Side-chain substitutions in an antibody Fv against a bacterial DUF4286 protein

A lysine, flanked in sequence by another lysine and a tryptophan, sits on a helix at the site considered here. The target is a bacterial protein of the DUF4286 family, possibly a single domain of it, and the binder is an antibody Fv. All structures and outcomes described below are computational predictions, and none is a measurement.

Target sequence: MIINTTFHVAYEVEPDFKKWILNTYIPYANVDCGLSDPLFMRILADMEGGTGYAVQLKSASVEATEQWLECQQPVKLAEMSSIWADKVMYFTTIMEEVAP

Starting Fv sequences: VH: EVKLHQSGAELVNPGASVKISCKAPGYTSNLFFMEWVKQRPGHGLEWIGEIYLGQGETNYNEKFKDKATFTADTSSNTAYMQLSSLTSDDSAVYYCAKNYPSYWGQGTTVTVSS VL: DIELTQSPSSMYASLGERVTITCKASQDIGKILNWFQQKPGKSPKTLIYHANNLVDGVPSRFSGSGSGQDYSLIISSLEFEDMGIYYCLQSLGGTSTFGGGTKLELK

Folding the sequences together gives this model.
Amino acid sequence: MIINTTFHVAYEVEPDFKKWILNTYIPYANVDCGLSDPLFMRILADMEGGTGYAVQLKSASVEATEQWLECQQPVKLAEMSSIWADKVMYFTTIMEEVAP
Amino acid sequence: EVKLHQSGAELVNPGASVKISCKAPGYTSNLFFMEWVKQRPGHGLEWIGEIYLGQGETNYNEKFKDKATFTADTSSNTAYMQLSSLTSDDSAVYYCAKNYPSYWGQGTTVTVSS
Amino acid sequence: DIELTQSPSSMYASLGERVTITCKASQDIGKILNWFQQKPGKSPKTLIYHANNLVDGVPSRFSGSGSGQDYSLIISSLEFEDMGIYYCLQSLGGTSTFGGGTKLELK
Repeated sequence: MIINTTFHVAYEVEPDFKKWILNTYIPYANVDCGLSDPLFMRILADMEGGTGYAVQLKSASVEATEQWLECQQPVKLAEMSSIWADKVMYFTTIMEEVAP
Repeated sequence: EVKLHQSGAELVNPGASVKISCKAPGYTSNLFFMEWVKQRPGHGLEWIGEIYLGQGETNYNEKFKDKATFTADTSSNTAYMQLSSLTSDDSAVYYCAKNYPSYWGQGTTVTVSS
Repeated sequence: DIELTQSPSSMYASLGERVTITCKASQDIGKILNWFQQKPGKSPKTLIYHANNLVDGVPSRFSGSGSGQDYSLIISSLEFEDMGIYYCLQSLGGTSTFGGGTKLELK
């Protein structure tokens, strides 16, 4: 299963947000929570007032996905909100690969 | 234990250049900023700058922008710092680091001969 | 340019004592501040990121607090192994600055 979180990041906090994603959020997800194959992508579409970013993480099971969404991701999203408040907004989508 | 591995000590002449390497373990992703830090004997830590290993984006401390140049080789997960126009003030231990997990290189001693 | 003033520059403390080291920024840095420990002859080690988040594997006697311009590193009960030099680092705006360091010695 693929867990995609899209972030809308105000321009003034973008350099600090990028460092947090790379130095804290992704390592937490990958090293501590066991989610795999991280991708960090800039969304090329024009997003007024800021820059769009996506982080994709691969989950091995429905249980791992639920634990991330309910117990693990909220810890880091709360940390993010305590630093940047509404200057960083987010939305999470759960996806599965559609076989050819 | 996972650690960053730096190139060995350098003894160099004034005015020369030196290039320090810092290699992350092969199982470590390149989705992080590699930090570069200077420490002169008897002095504190000084931030030189950083490079995003995945895409080569750099941020420099203004003090070092004409002294240090960062590059990266994503295929080998290796960052490089070149120090140019060396003077005695550049004699120091230089560290590479990433913050989480907390990995620091062993340090590279650069000695600029008088 | 953001300056960090670290206090004290050096101190002595006894085993079991509560130790507080402070770091003051020249402007609001939004909790984008890290704490590091360097033992003699060793590379630095990250203790705390973003003011109050303990790095995995760091003893729970270490904690961080603060917001705006004022930050503290706290060791609740000093151990022999805690001797060394402590640094704060701010990283607001894509560039970083270390504090001057605090040398912690056992009494």

Residues are numbered sequentially along each chain, without a standard antibody scheme. At the outset, heavy-chain E50 forms a salt bridge with that lysine, target K19, while heavy-chain F33 lies against target K19 and L22. Each design is built on and compared with the best so far, called the template.

Design 1. Under heavy-chain Y100S, the predicted affinity of the binder moves upward. The tyrosine, in CDR-H3, rests against target P27 and D32 and hydrogen-bonds to D32, whereas the serine only grazes target N23 and T24. Lost contacts do not explain a gain, although a smaller side chain may let the loop settle more easily against the helix. This design becomes the template.

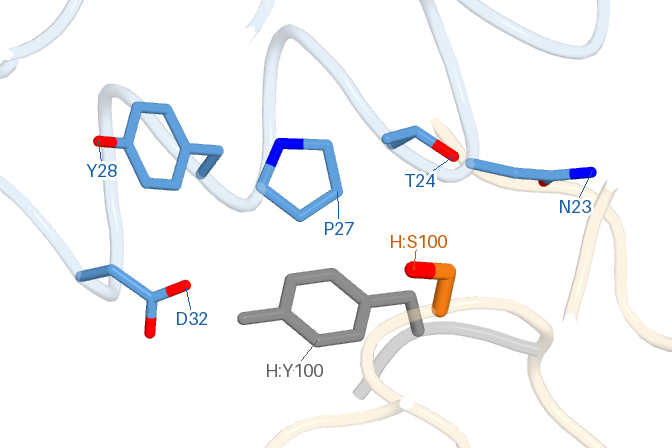
Heavy-chain Y100S near target N23, T24, P27 and D32, with the old side chain in gray, the new one in orange and target residues in blue. Here and below, any dashes link polar atoms that lie close in one sampled model; only those that persist from model to model count as bonds in the text.

Design 2. The light-chain I32H variant's computed affinity is seemingly far lower than the template's. The isoleucine, in CDR-L1, makes only glancing contact with target D16, I83 and W84. With a polar ring in its place, no reliable binding arrangement emerges, a loss that such light contacts do not account for.

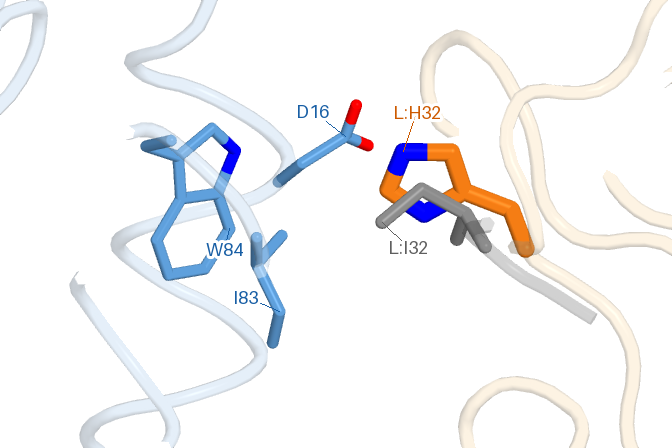
Light-chain I32H with target D16, I83 and W84.

Design 3. The complex bearing light-chain G94T is predicted to be much looser than that of the template. The glycine, in CDR-L3, brushes target D16 and K19, and the variant cannot be placed on the target with confidence. Threonine adds a branched side chain and restricts the backbone, which the loop may not tolerate as it sits here.

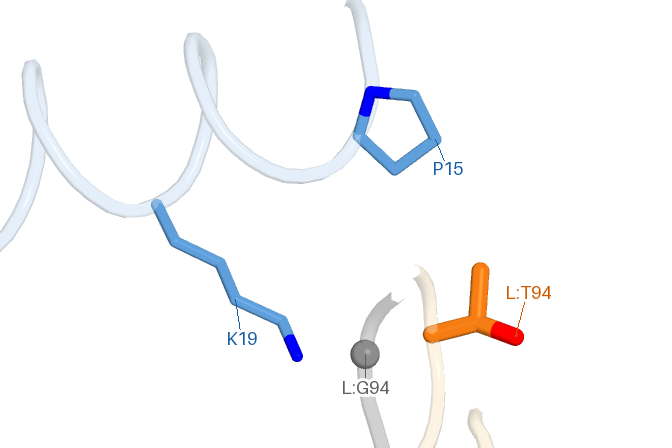
Light-chain G94T with target P15 and K19.

Design 4. Light-chain G30H probably leaves the binder holding the target far less tightly, according to the prediction. This CDR-L1 glycine just reaches target I83. A histidine could in principle extend that contact, but the variant's position is unresolved, so any such interaction remains unseen.

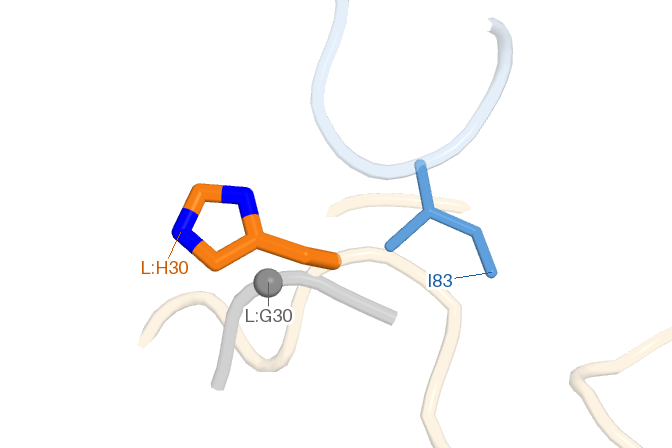
Light-chain G30H beside target I83.

Design 5. With heavy-chain L31F and light-chain G30Y/S91G, the modelled binder appears to bind much less tightly. In the template, heavy-chain L31 of CDR-H1 leans on target P38, light-chain G30 skims target I83, and light-chain S91 of CDR-L3 skims target D16 and K19. The substitutions add aromatic bulk and remove a hydroxyl. No dependable complex results, and the blame cannot be assigned to any one of them.

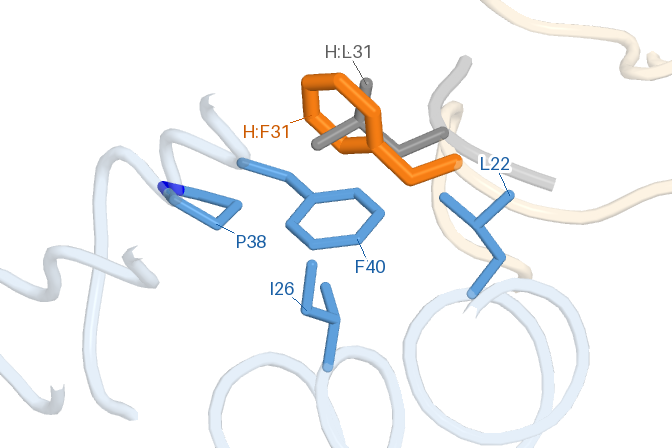
Heavy-chain L31F with target L22, I26, P38 and F40.

Design 6. Under light-chain S91D, the computed affinity falls sharply. The serine is in marginal contact with both target D16 and K19, so an aspartate would meet a like charge as well as an opposite one. Repulsion or the cost of burying a carboxylate may be responsible, though the variant yields no firm structure in which to check.

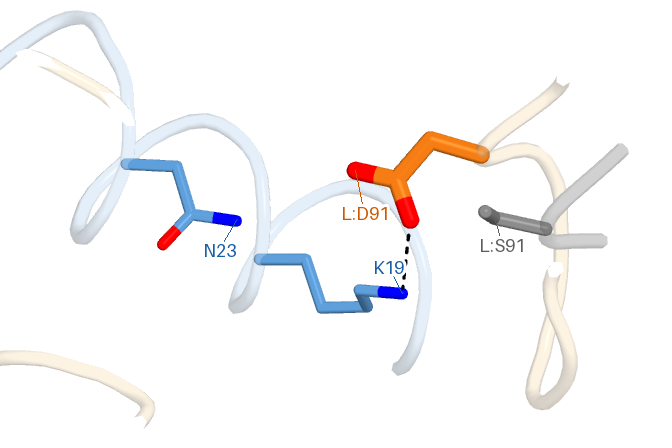
Light-chain S91D with target K19 and N23.

Design 7. Heavy-chain E57D gives a predicted affinity well below the template's. The glutamate, in CDR-H2, makes only slight contact with target K18 in this template. Aspartate keeps the charge and shortens the reach by a methylene, yet the binding arrangement becomes uncertain. The contacts offer little explanation for so large an effect.

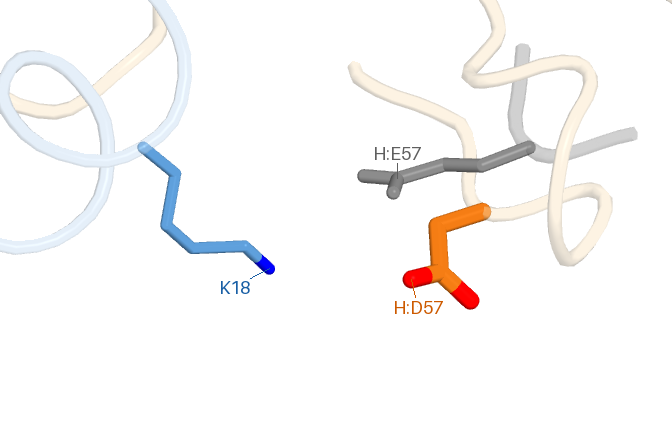
Heavy-chain E57D beside target K18.

Design 8. The complex bearing heavy-chain E57D and light-chain G30H/I32H is likely tighter than the template's, as modelled. The Fv shifts on the target, and faint contacts become definite ones. Heavy-chain D57 forms a salt bridge with target K18. Light-chain H30 lies against target S82 and I83 and hydrogen-bonds to S82, while light-chain H32 lies against target W20 and E79 and hydrogen-bonds to target T24 and E79. Histidine plausibly suits this mixed surface by offering both a flat ring and polar nitrogens. Elsewhere, heavy-chain S100 comes to rest on target P27, and light-chain Y49 leaves target T24, K76 and E79 for a contact and hydrogen bond with target D32. Each substitution fares badly alone on the same template, so the benefit seems to depend on combining them in the shifted arrangement. All three are carried forward in the new template.

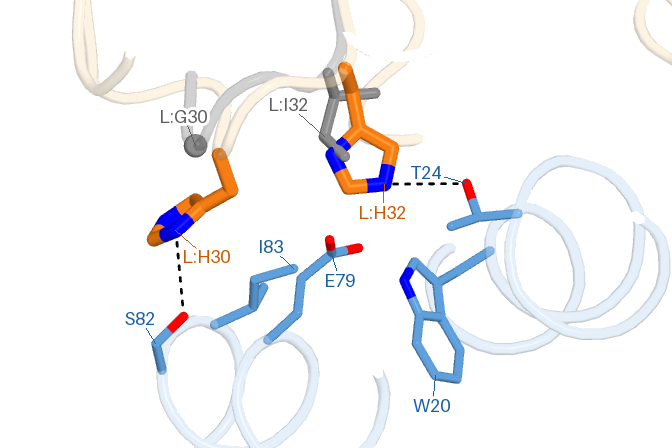
Light-chain G30H/I32H with target W20, T24, E79, S82 and I83, the old binder being superimposed on the new pose.

Design 9. Heavy-chain E50Q is expected to leave the binder much more weakly bound. The glutamate, in CDR-H2, lies along target K19 and forms a salt bridge with it. Glutamine has nearly the same shape without the charge, and the variant finds no convincing placement, which suggests that the ion pair anchors the interface.

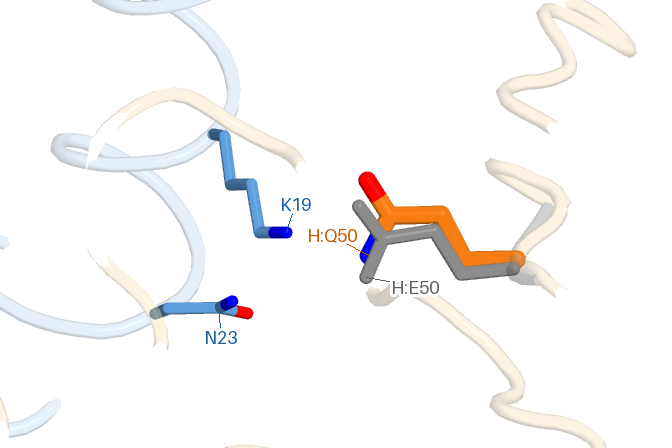
Heavy-chain E50Q with target K19 and N23, overlaid on the template's pose.

Design 10. With heavy-chain P101H, the binder appears in the prediction to bind far less tightly. The proline makes a nonpolar contact with target V31 and constrains the CDR-H3 backbone. Histidine is larger, more polar and less constraining, and any of these differences could explain why no well-defined complex is obtained.

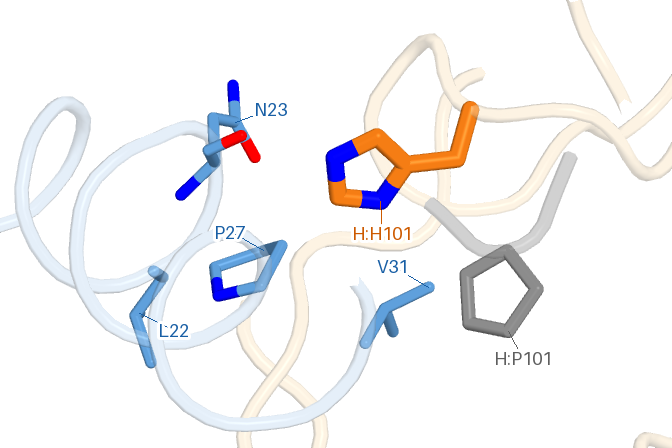
Heavy-chain P101H with target L22, N23, P27 and V31, overlaid on the template's pose.

Design 11. Under heavy-chain F33N, the modelled affinity drops steeply. The CDR-H1 phenylalanine covers target K19 and L22, where its ring suits the hydrocarbon stem of the lysine and the leucine side chain. A small polar amide presumably cannot replace that surface, and the variant has no reliable position on the target.

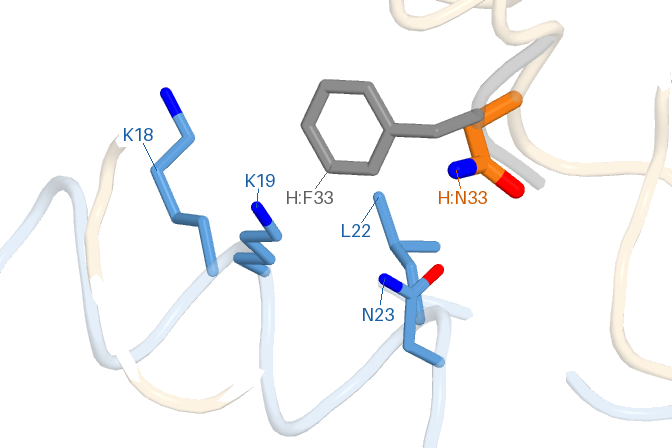
Heavy-chain F33N with target K18, K19, L22 and N23, overlaid on the template's pose.

Design 12. The light-chain Y49S variant's predicted affinity is lower than the template's. This framework tyrosine rests against target D32 and hydrogen-bonds to it. Serine retains a hydroxyl but is apparently too short to deliver it, making no persistent contact with the target. Heavy-chain S100 also loses its contact with target P27.

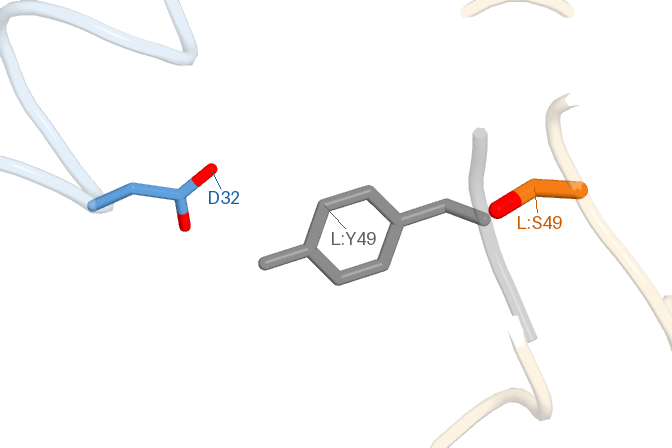
Light-chain Y49S beside target D32.

Design 13. The complex bearing heavy-chain N59S is computed to be far looser. The asparagine, in CDR-H2, only grazes target K19, yet with serine the placement of the Fv becomes doubtful. The amide may help organize the surroundings of the lysine, but the contacts do not establish this.

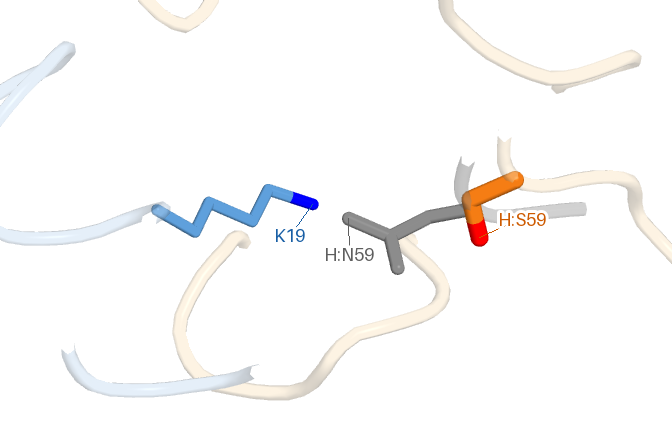
Heavy-chain N59S beside target K19.

Design 14. Heavy-chain Y52F probably weakens binding greatly, by the same computation. The CDR-H2 tyrosine sits against target L22, a contact that phenylalanine should be able to preserve, but no trustworthy complex emerges. Only the hydroxyl is removed, and it has no evident hydrogen bond to the target, so the result is unexplained.

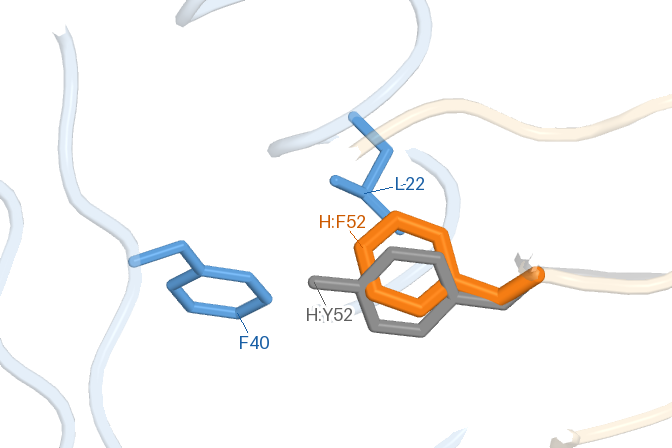
Heavy-chain Y52F with target L22 and F40, overlaid on the template's pose.

Design 15. With heavy-chain L31V/Y52V/D57I, the binder is predicted to bind much less tightly. The valines shorten the side chains that meet target P38 and L22, and the isoleucine removes the charge that pairs with target K18. The variant's position is unresolved, and these plausible costs cannot be separated.

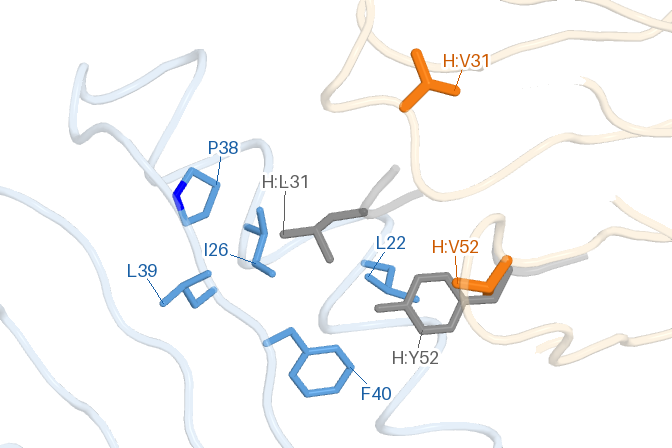
Heavy-chain L31V/Y52V with target L22, I26, P38, L39 and F40, overlaid on the template's pose.

Design 16. Under light-chain G94T, the predicted affinity rises markedly. In the present template, the glycine already makes a backbone hydrogen bond to target D16. Threonine keeps that bond and adds side-chain contact with target P15 and D16. The same substitution is strongly unfavorable in design 3, so the shift in design 8 has probably brought this loop to where the added bulk is useful. This design becomes the template.

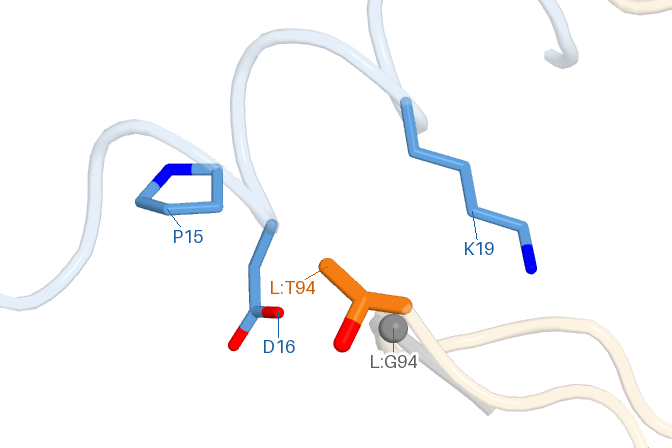
Light-chain G94T with target P15, D16 and K19.

Design 17. The variant with heavy-chain S100T and light-chain L92G/S96N seemingly has a much lower computed affinity than the template. Heavy-chain T100 still meets target P27, and light-chain N96 preserves the serine's hydrogen bond to target K19, while light-chain G92 gives up the leucine's faint contact with target I83. Heavy-chain L31 gains contact with target L39 and F40, and heavy-chain P101 with target V31. However, heavy-chain E50 no longer lies closely along target K19, and light-chain H30 loses its contact and hydrogen bond with target S82. These losses may outweigh the gains, although no single substitution can be held responsible.

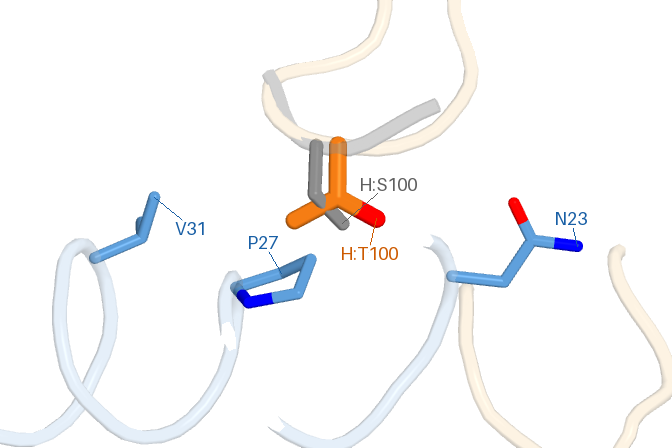
Heavy-chain S100T with target N23, P27 and V31.

The best design overall is design 16, which carries heavy-chain E57D/Y100S and light-chain G30H/I32H/G94T. Its interface is modelled with confidence, and its predicted binding is far better than that of the starting Fv.

Final Fv sequences: VH: EVKLHQSGAELVNPGASVKISCKAPGYTSNLFFMEWVKQRPGHGLEWIGEIYLGQGDTNYNEKFKDKATFTADTSSNTAYMQLSSLTSDDSAVYYCAKNSPSYWGQGTTVTVSS VL: DIELTQSPSSMYASLGERVTITCKASQDIHKHLNWFQQKPGKSPKTLIYHANNLVDGVPSRFSGSGSGQDYSLIISSLEFEDMGIYYCLQSLGTTSTFGGGTKLELK

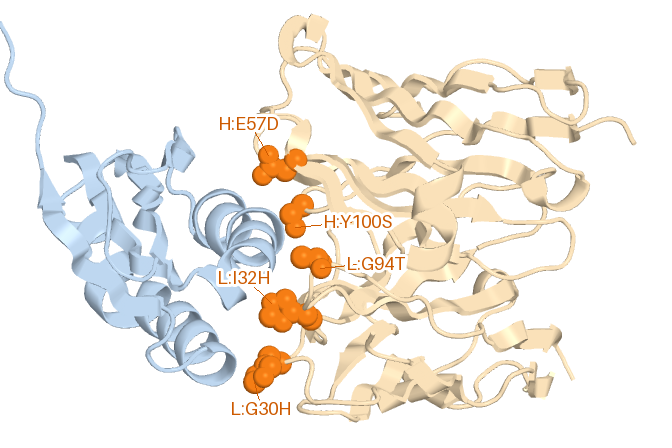
The whole final complex, with the target in pale blue, the binder in pale orange and the side chains that differ from the start as orange spheres.

The predictions favor a binder organized around target K19, with an acid at heavy-chain position 50, an aromatic ring at heavy-chain 33, and hydrogen bonds from the light-chain G93 backbone and S96. Nearby, heavy-chain D57 pairs with target K18, heavy-chain Y52 covers target L22, and heavy-chain L31 meets target P38. A small serine is preferred to tyrosine at heavy-chain 100, by target P27, whereas light-chain 49 benefits from a tyrosine's reach to target D32. Histidines at light-chain 30 and 32 suit the surface formed by target W20, T24, E79, S82 and I83 when introduced together with heavy-chain D57. Only on that background is light-chain T94 seen to help, against target P15 and D16.

The predictions disfavor neutralizing heavy-chain E50, replacing heavy-chain F33 or light-chain Y49 with small polar residues, and placing an acid at light-chain 91. They also favor retaining heavy-chain Y52, N59 and P101, even where contacts alone do not show why. Above all, these preferences depend on how the Fv sits on the target, and a substitution disfavored alone can be favored in combination.